Substitutions in a minibinder against a Type II CRISPR-Cas inhibitor

The target was an inhibitor of a Type II CRISPR-Cas system from Bacillota, possibly a single domain of that protein.

Target sequence: MSIFTDMIPAELLINEYKKGQSGAKHDNYVSVGRIMVAIYKNNSFKNTGTVKYQDSTHSGITMSKVFIDGKEYRIDIDTQHYEVQDFDTSGRQTTLILKRIDLYG

Starting binder, 74 residues: HLSEAERQRRKRERLAAIMELMHRNYREEIERRRAAGEPVDEEHVRLAERFFALFQRYRAEAEAEERRRRAAQQ

Predicted complex (target, then binder):
């Protein structure tokens, strides 16, 4: 089975910061479309609450090349939300460093 | 604070570290199943190989960037 069988549709969002009434910047994540992404837990076979070298929780692989250095992204899959902490588009596929976040507070 | 070159070197180091973690995660599960006499999942083998290749690539890129940095200081 190829990595393509692990890929699922996800919504990609970019942070298009808005200035509030005080002039301070606020996050404003706006959809830029769907991507196909495979997401893997960094410790999928071990129940550990921490990644001792990094605060990342997941890794992602996608064929999408739409990521631009300096821009901030999120990935949404159903009720799951991932902050894109970093990405590398220089290879055949894009590698993503992800942190699962909870937006429903 | 960080120069773009140092930022890129640190990015490659972080990518290498995470790819090594992912490789080890799948490799350890494969080895556990073999030792227990359990069937090995072929997808785990493919993922372990893929993450190892990514780890090797990012490690080599970080090392090459460090060599370029040291050469530029001479």
């Amino acid at each position: 089975m190829s990595i393509f069988t692990d890929m699922i549709p996800a919504e990609l969002l970019i942070n298009e910061y808005k200035k509030g009434q005080s002039g301070a910047k606020h996050d404003n994540y706006v959809s830029v479309g769907r991507i196909m992404v495979a997401i893997y837990k960094n410790n999928s076979f071990k129940n550990t609450g921490t990644v001792k070298y990094q605060d990342s929780t997941h890794s992602g692989i996608t064929m999408s090349k739409v990521f631009i250095d300096g821009k901030e992204y999120r990935i949404d899959i159903d009720t799951q939300h991932y902050e894109v902490q970093d990405f590398d588009t220089s290879g055949r596929q894009t590698t993503l460093i992800l942190k699962r976040i909870d937006l429903y507070g | 604070h960080l120069s773009e070159a140092e930022r890129q070197r640190r990015k490659r180091e972080r990518l290498a570290a995470i790819m090594e973690l992912m490789h080890r995660n799948y490799r350890e599960e494969i080895e556990r199943r073999r030792a227990a006499g359990e069937p090995v999942d072929e997808e785990h083998v493919r993922l372990a190989e893929r993450f190892f290749a990514l780890f090797q690539r990012y490690r080599a890129e970080a090392e090459a960037e460090e060599r370029r940095r040291r050469a530029a200081q001479q």

The site consisted mostly of strands and loops. The target's strands supplied Tyr40, Ser59, Gln85, Asp88, Thr95 and Ile97, among others, and its loops added Ile3, Phe4, Asn42 and Phe45. The binder faced them with two helices.

All structures and binding outcomes here were computed, and none was measured experimentally. In each round, a script made one or more substitutions in the incumbent, the best design so far.

Round 1. Y26I+L47I+F51M was assessed, and the predicted verdict was a large loss. The binder's Tyr26, on helix 1, had rested against target Phe45. On helix 2, Leu47 and Phe51 had met target Tyr40, with Phe51 also reaching target Ile61. The variant could not be placed reliably. Removing two aromatic rings may have hollowed out the interface, but no single substitution could be blamed.

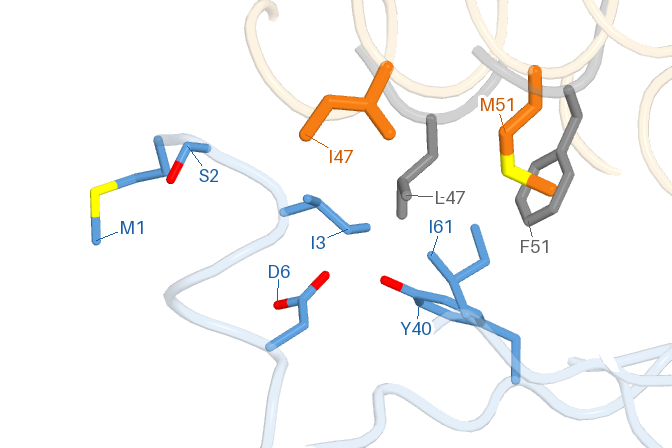
L47I and F51M, overlaid on the earlier pose near target Ile3, Tyr40 and Ile61, with old side chains gray, new ones orange and target residues blue. Throughout, dashed lines are the polar contacts of just the one model drawn; the text counts only contacts that most of the models share.

Round 2. Between the incumbent and the M19Q variant, the better predicted binder was the incumbent, by far. Met19 on binder helix 1 had lain against target Thr95, and with glutamine no dependable binding arrangement emerged. The two side chains are similar in length, so the likely problem was a polar amide in a spot suited to nonpolar packing.

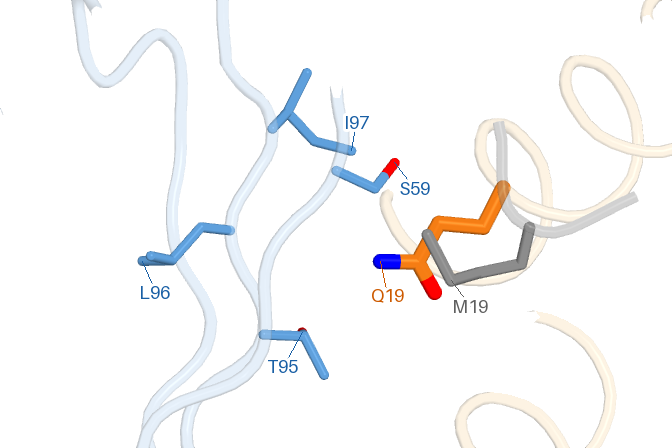
M19Q beside target Ser59, Thr95, Leu96 and Ile97.

Round 3. With R57H present, the binder's hold was predicted to loosen greatly. Arg57 on helix 2 had formed a salt bridge with target Asp88, whereas the variant's position on the target was uncertain. Histidine is shorter and mostly uncharged at neutral pH, so it probably could not replace that pairing.

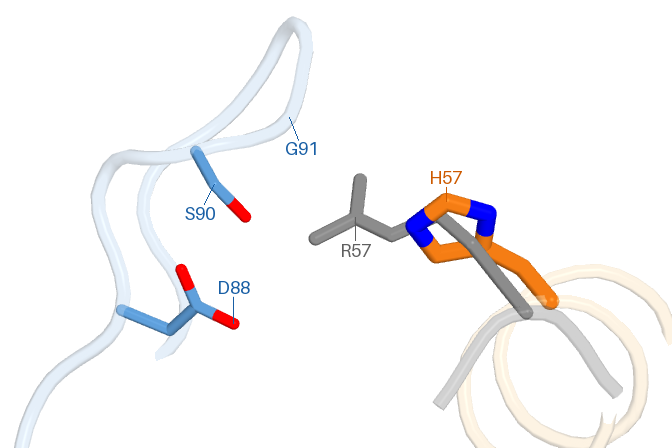
R57H near target Asp88, Ser90 and Gly91.

Round 4. Against the incumbent, E43A was predicted to make a better binder. Glu43 on helix 2 had touched target Met1 but also sat near target Asp6, another negative side chain. Alanine made no lasting contact, and packing lapsed between binder Met22 and target Ser59 and between binder Asn25 and target Asn43. Relief of charge repulsion plausibly outweighed those losses. E43A was carried forward.

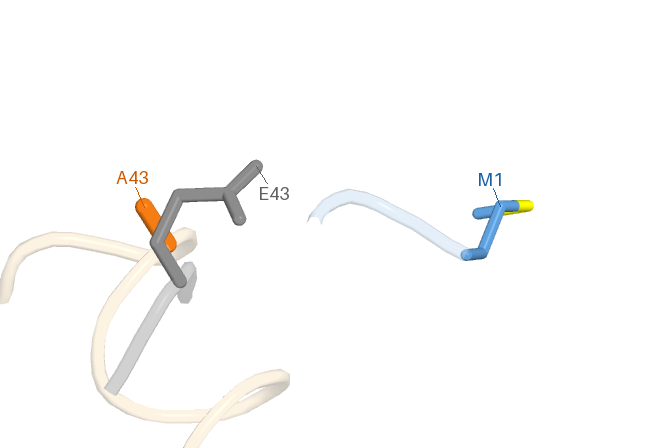
E43A beside target Met1.

Round 5. When the binder underwent Y58T, its complex was expected to form far less readily. Tyr58 on helix 2 had both packed against and hydrogen-bonded to target Asp88 and Thr95. The variant yielded no trustworthy complex. Threonine also has a hydroxyl, but presumably held it too near the backbone to reach those partners, and it offered no ring for packing.

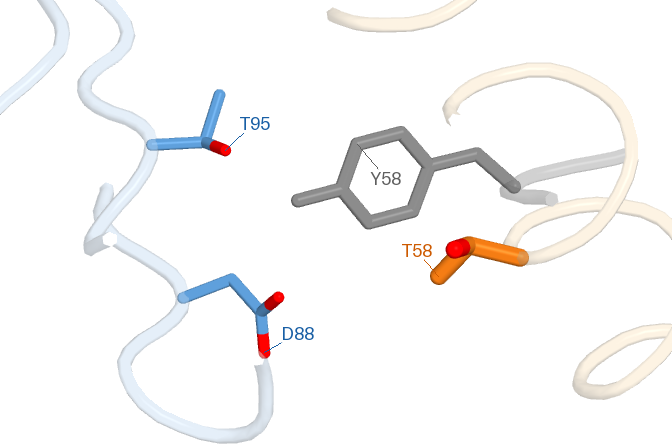
Y58T, overlaid on the earlier pose, with target Asp88 and Thr95.

Round 6. L15W+L47Y+L54M drew a computed verdict of a large loss. The binder's Leu15, on helix 1, had sat against target Thr95 and Ile97. On helix 2, Leu47 had met target Tyr40, and Leu54 had grazed target Ile61 and Thr95. No convincing placement remained. The bulky new rings may have crowded the interface, although the three effects could not be separated.

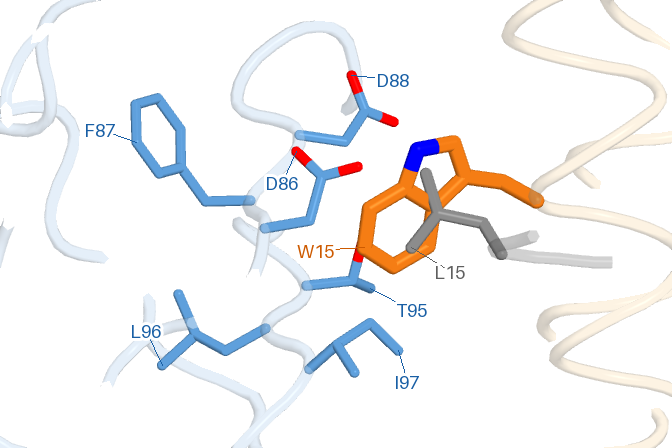
L15W near target Asp86, Asp88, Thr95 and Ile97.

Round 7. Of the incumbent and the R12F+A17S+R46A variant, the better predicted binder was the variant. On the incumbent's helix 1, Arg12 had formed a salt bridge with target Asp88 and Ala17 had touched target Tyr53, while Arg46 on helix 2 had met target Ser2. Afterward, binder Phe12 only brushed target Asp88, binder Ser17 skimmed target Lys52 and Gln54, and binder Ala46 scarcely reached target Ser2. These fainter contacts did not explain the gain. All three substitutions were kept, with none credited individually.

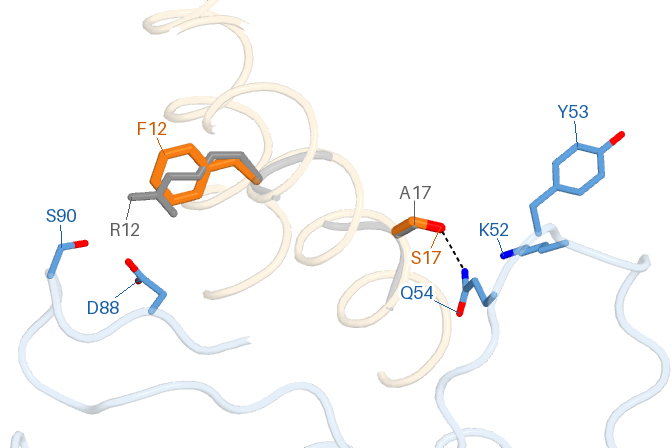
A17S and R12F with target Lys52, Tyr53, Gln54 and Asp88.

Round 8. With L47I in place, the binder's modelled hold loosened. Isoleucine lay against target Tyr40 just as leucine had, and binder Phe51 gained contact with target Ile61, so the contacts alone did not account for the decline. Branching next to the backbone may have suited helix 2, or the local packing, less well.

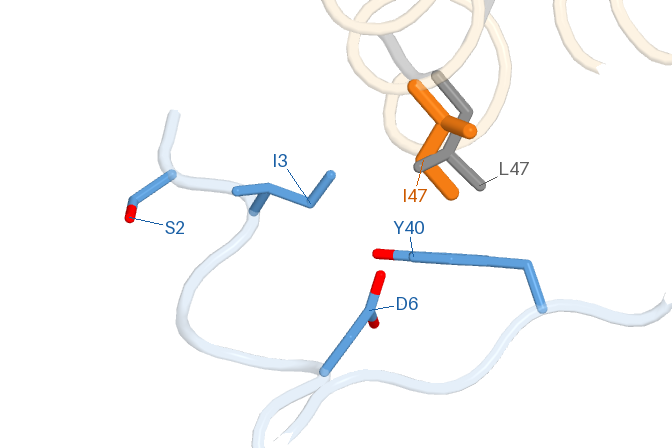
L47I near target Ser2, Ile3, Asp6 and Tyr40.

Round 9. Relative to the incumbent, L47R was predicted to leave a much poorer binder. Where binder Leu47 had nestled against target Tyr40, arginine gave no reliable fit. A long, charged side chain was probably ill suited to this packing position. Together with round 8, this suggested that both leucine's shape and its nonpolar character mattered.

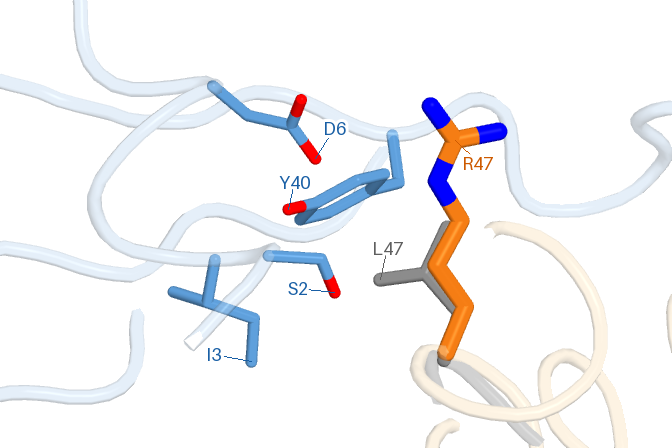
L47R, overlaid on the earlier pose, with target Ile3, Asp6 and Tyr40.

Round 10. After R14N, the complex was predicted to form much less readily. Arg14 on binder helix 1 had hydrogen-bonded to target Gln85 while leaning on target Ile97. The variant's binding geometry was unresolved. Asparagine can form hydrogen bonds too, but it likely lacked the length to do both jobs.

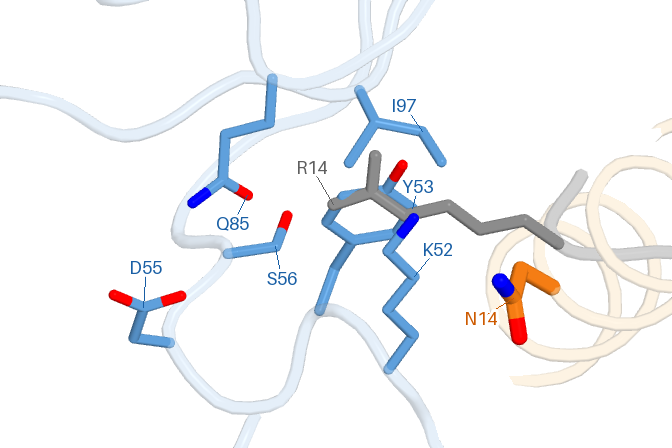
R14N with target Asp55, Ser56, Gln85 and Ile97.

Round 11. L21Y was evaluated, and the predicted verdict was a large loss. Leu21 on binder helix 1 had rested on target Asn42, and the tyrosine variant could not be positioned with confidence. Its larger, rigid ring may have found too little room beside that loop.

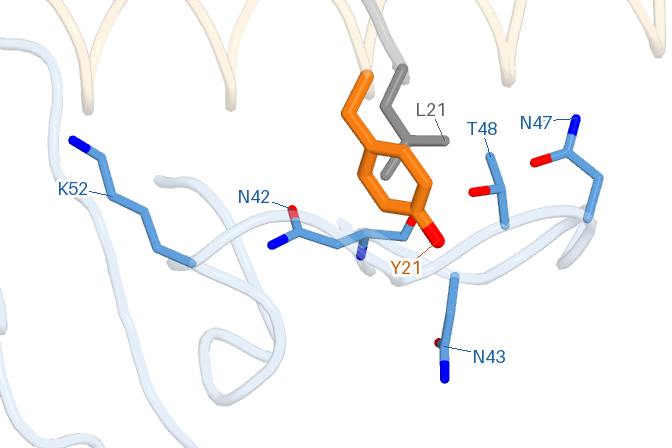
L21Y near target Asn42, Asn43, Asn47 and Thr48.

Round 12. Between the incumbent and M19S+L47I+L54Y, the prediction strongly favored the incumbent. Binder Met19 had by then only grazed target Ser59 and Thr95, binder Leu47 had packed against target Tyr40, and binder Leu54 had brushed target Ile61. The variant produced no credible arrangement. Because L47I alone had cost less, one or both of its companions probably added to the damage.

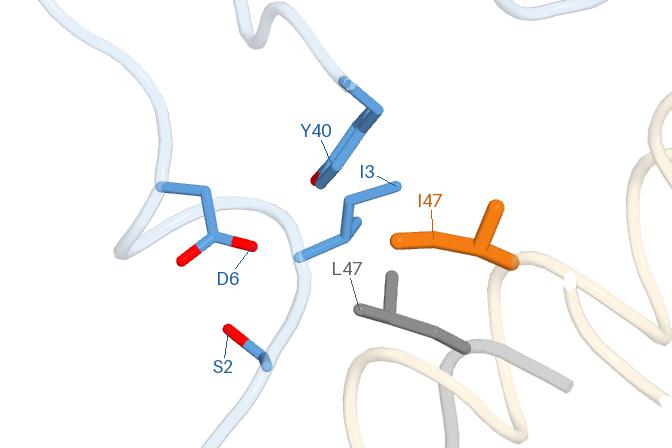
L47I beside target Ser2, Ile3, Asp6 and Tyr40.

Round 13. With R57Q present, the binder's grip was expected to loosen sharply. In this incumbent, Arg57 had paired with target Asp88 and hydrogen-bonded to target Ser90. Glutamine left the binder without a dependable placement. As with histidine, the result suggested that polarity could not stand in for arginine's charge and reach.

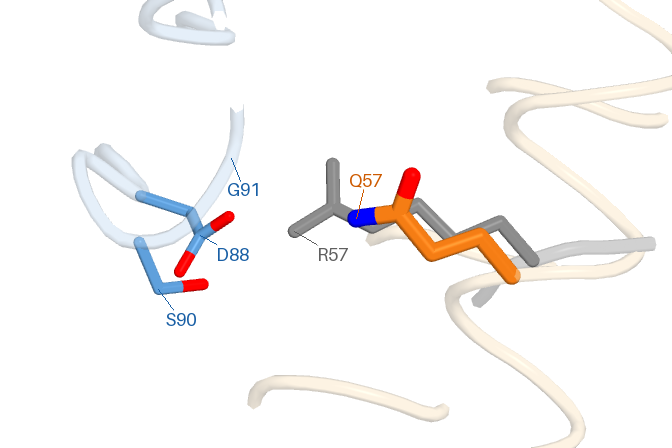
R57Q near target Asp88, Ser90 and Gly91.

Round 14. Against the incumbent, R50G was predicted to yield a better binder. Arg50 on helix 2 had lain against target Ile3 and hydrogen-bonded to target Gln93, whereas glycine only skimmed target Ile3 and Phe4. However, binder Leu47 and Phe51 now packed against target Phe4, and binder Met19 settled back onto target Thr95. Removing the long side chain may have allowed closer hydrophobic packing, enough to offset glycine's usual cost in a helix. R50G was retained.

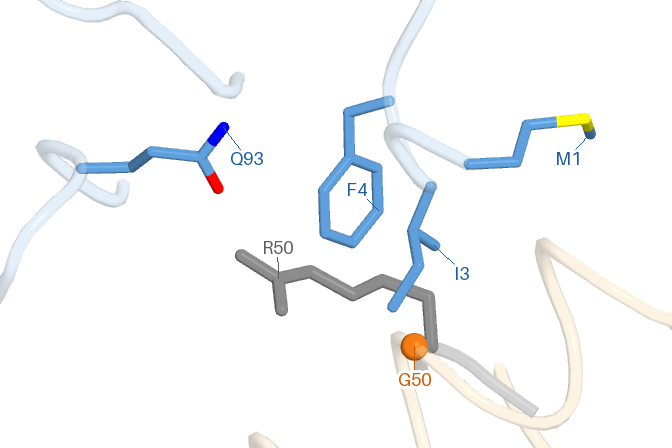
R50G with target Met1, Ile3, Phe4 and Gln93.

Round 15. When the new incumbent underwent R57Q, its complex was predicted to form far less readily. Binder Arg57 had still made its salt bridge to target Asp88 and its hydrogen bond to target Ser90, and the variant again lacked a reliable fit. The added packing around target Phe4 apparently had not made those polar links dispensable.

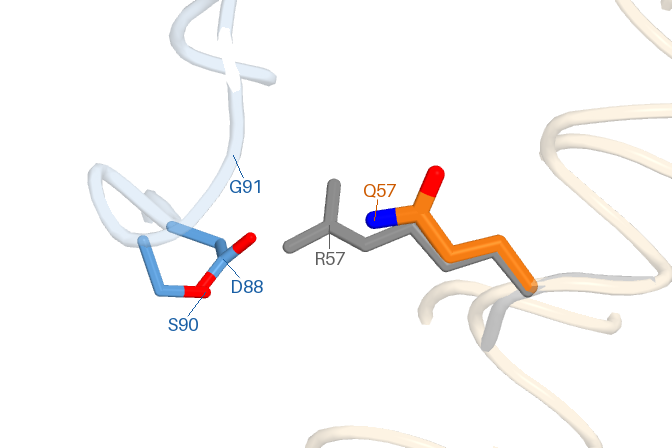
R57Q, overlaid on the earlier pose, with target Asp88, Ser90 and Gly91.

Round 16. E29L received a computed verdict of a loss. Glu29 on binder helix 1 had lain against target Phe45, but leucine kept no consistent contact. Binder Tyr26 also lost its packing on that ring, and binder Leu15 and Met19 lost theirs on target Thr95, although binder Leu54 gained some there. The spread of changes suggested that helix 1 had shifted. A more hydrophobic residue beside an aromatic ring had not ensured better packing.

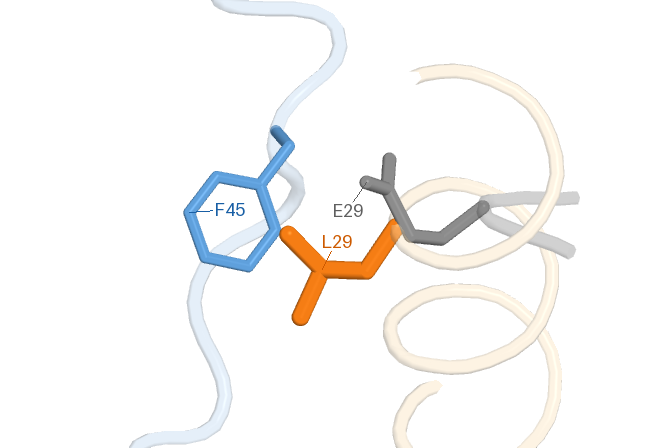
E29L beside target Phe45.

Round 17. Of the incumbent and the M22Q variant, the better predicted binder was the variant. Met22 on binder helix 1 had packed against target Tyr40, Lys41 and Asn42. Glutamine hydrogen-bonded to the backbone of target Tyr40 and Lys41, as well as to target Asn42 and Ser59, and also rested against that serine. Elsewhere, binder Lys11 lost its salt bridge to target Asp86. The amide probably paid its way by finding polar partners, which the same exchange at binder position 19 may have lacked. M22Q was kept.

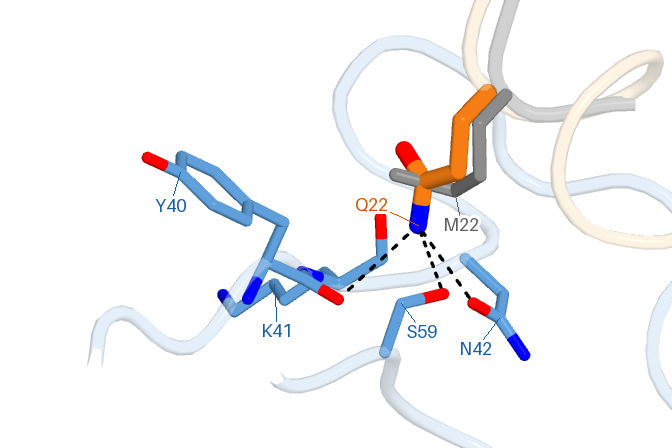
M22Q with target Tyr40, Lys41, Asn42 and Ser59.

The best design of the series carried R12F+A17S+M22Q+E43A+R46A+R50G. It ranked far above the start in predicted binding, and its interface was modelled with confidence.

Final sequence: HLSEAERQRRKFERLASIMELQHRNYREEIERRRAAGEPVDEAHVALAEGFFALFQRYRAEAEAEERRRRAAQQ

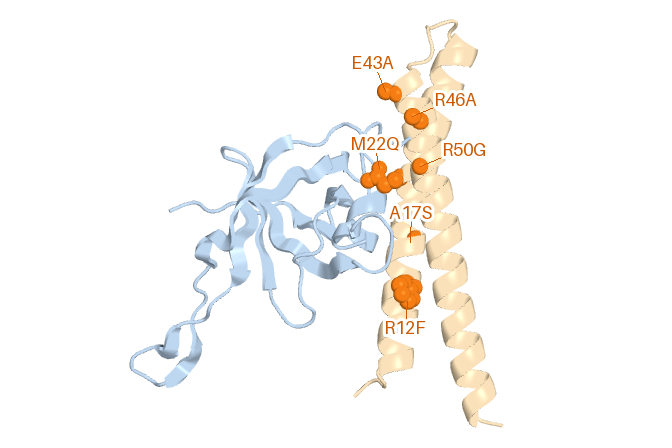
The final complex, with the target pale blue, the binder pale orange and side chains that differ from the start as orange spheres.

On binder helix 1, the predictions favored a long hydrogen-bonding arginine at position 14 for target Gln85, methionine at 19 for target Thr95, leucine at 21 for target Asn42, and glutamine at 22 for the polar groups around target Tyr40 and Ser59. Glutamate was preferred to leucine at binder position 29, beside target Phe45. Binder Leu15 and Ile18 covered target Ile97, and binder Tyr26 met target Phe45, although none of these three was tested alone.

On binder helix 2, the predictions favored leucine at 47, which joined binder Phe51 against target Phe4 and Tyr40. They also favored a long, positive arginine at 57 and a hydrogen-bonding aromatic tyrosine at 58, both engaging target Asp88. Small, uncharged residues suited binder positions 43 and 50, facing the target's N-terminal segment. The predictions argued against placing negative charge near target Asp6, shortening the side chains that reached target Gln85 and Asp88, and introducing polarity at binder position 19, bulk at 21 or charge at 47.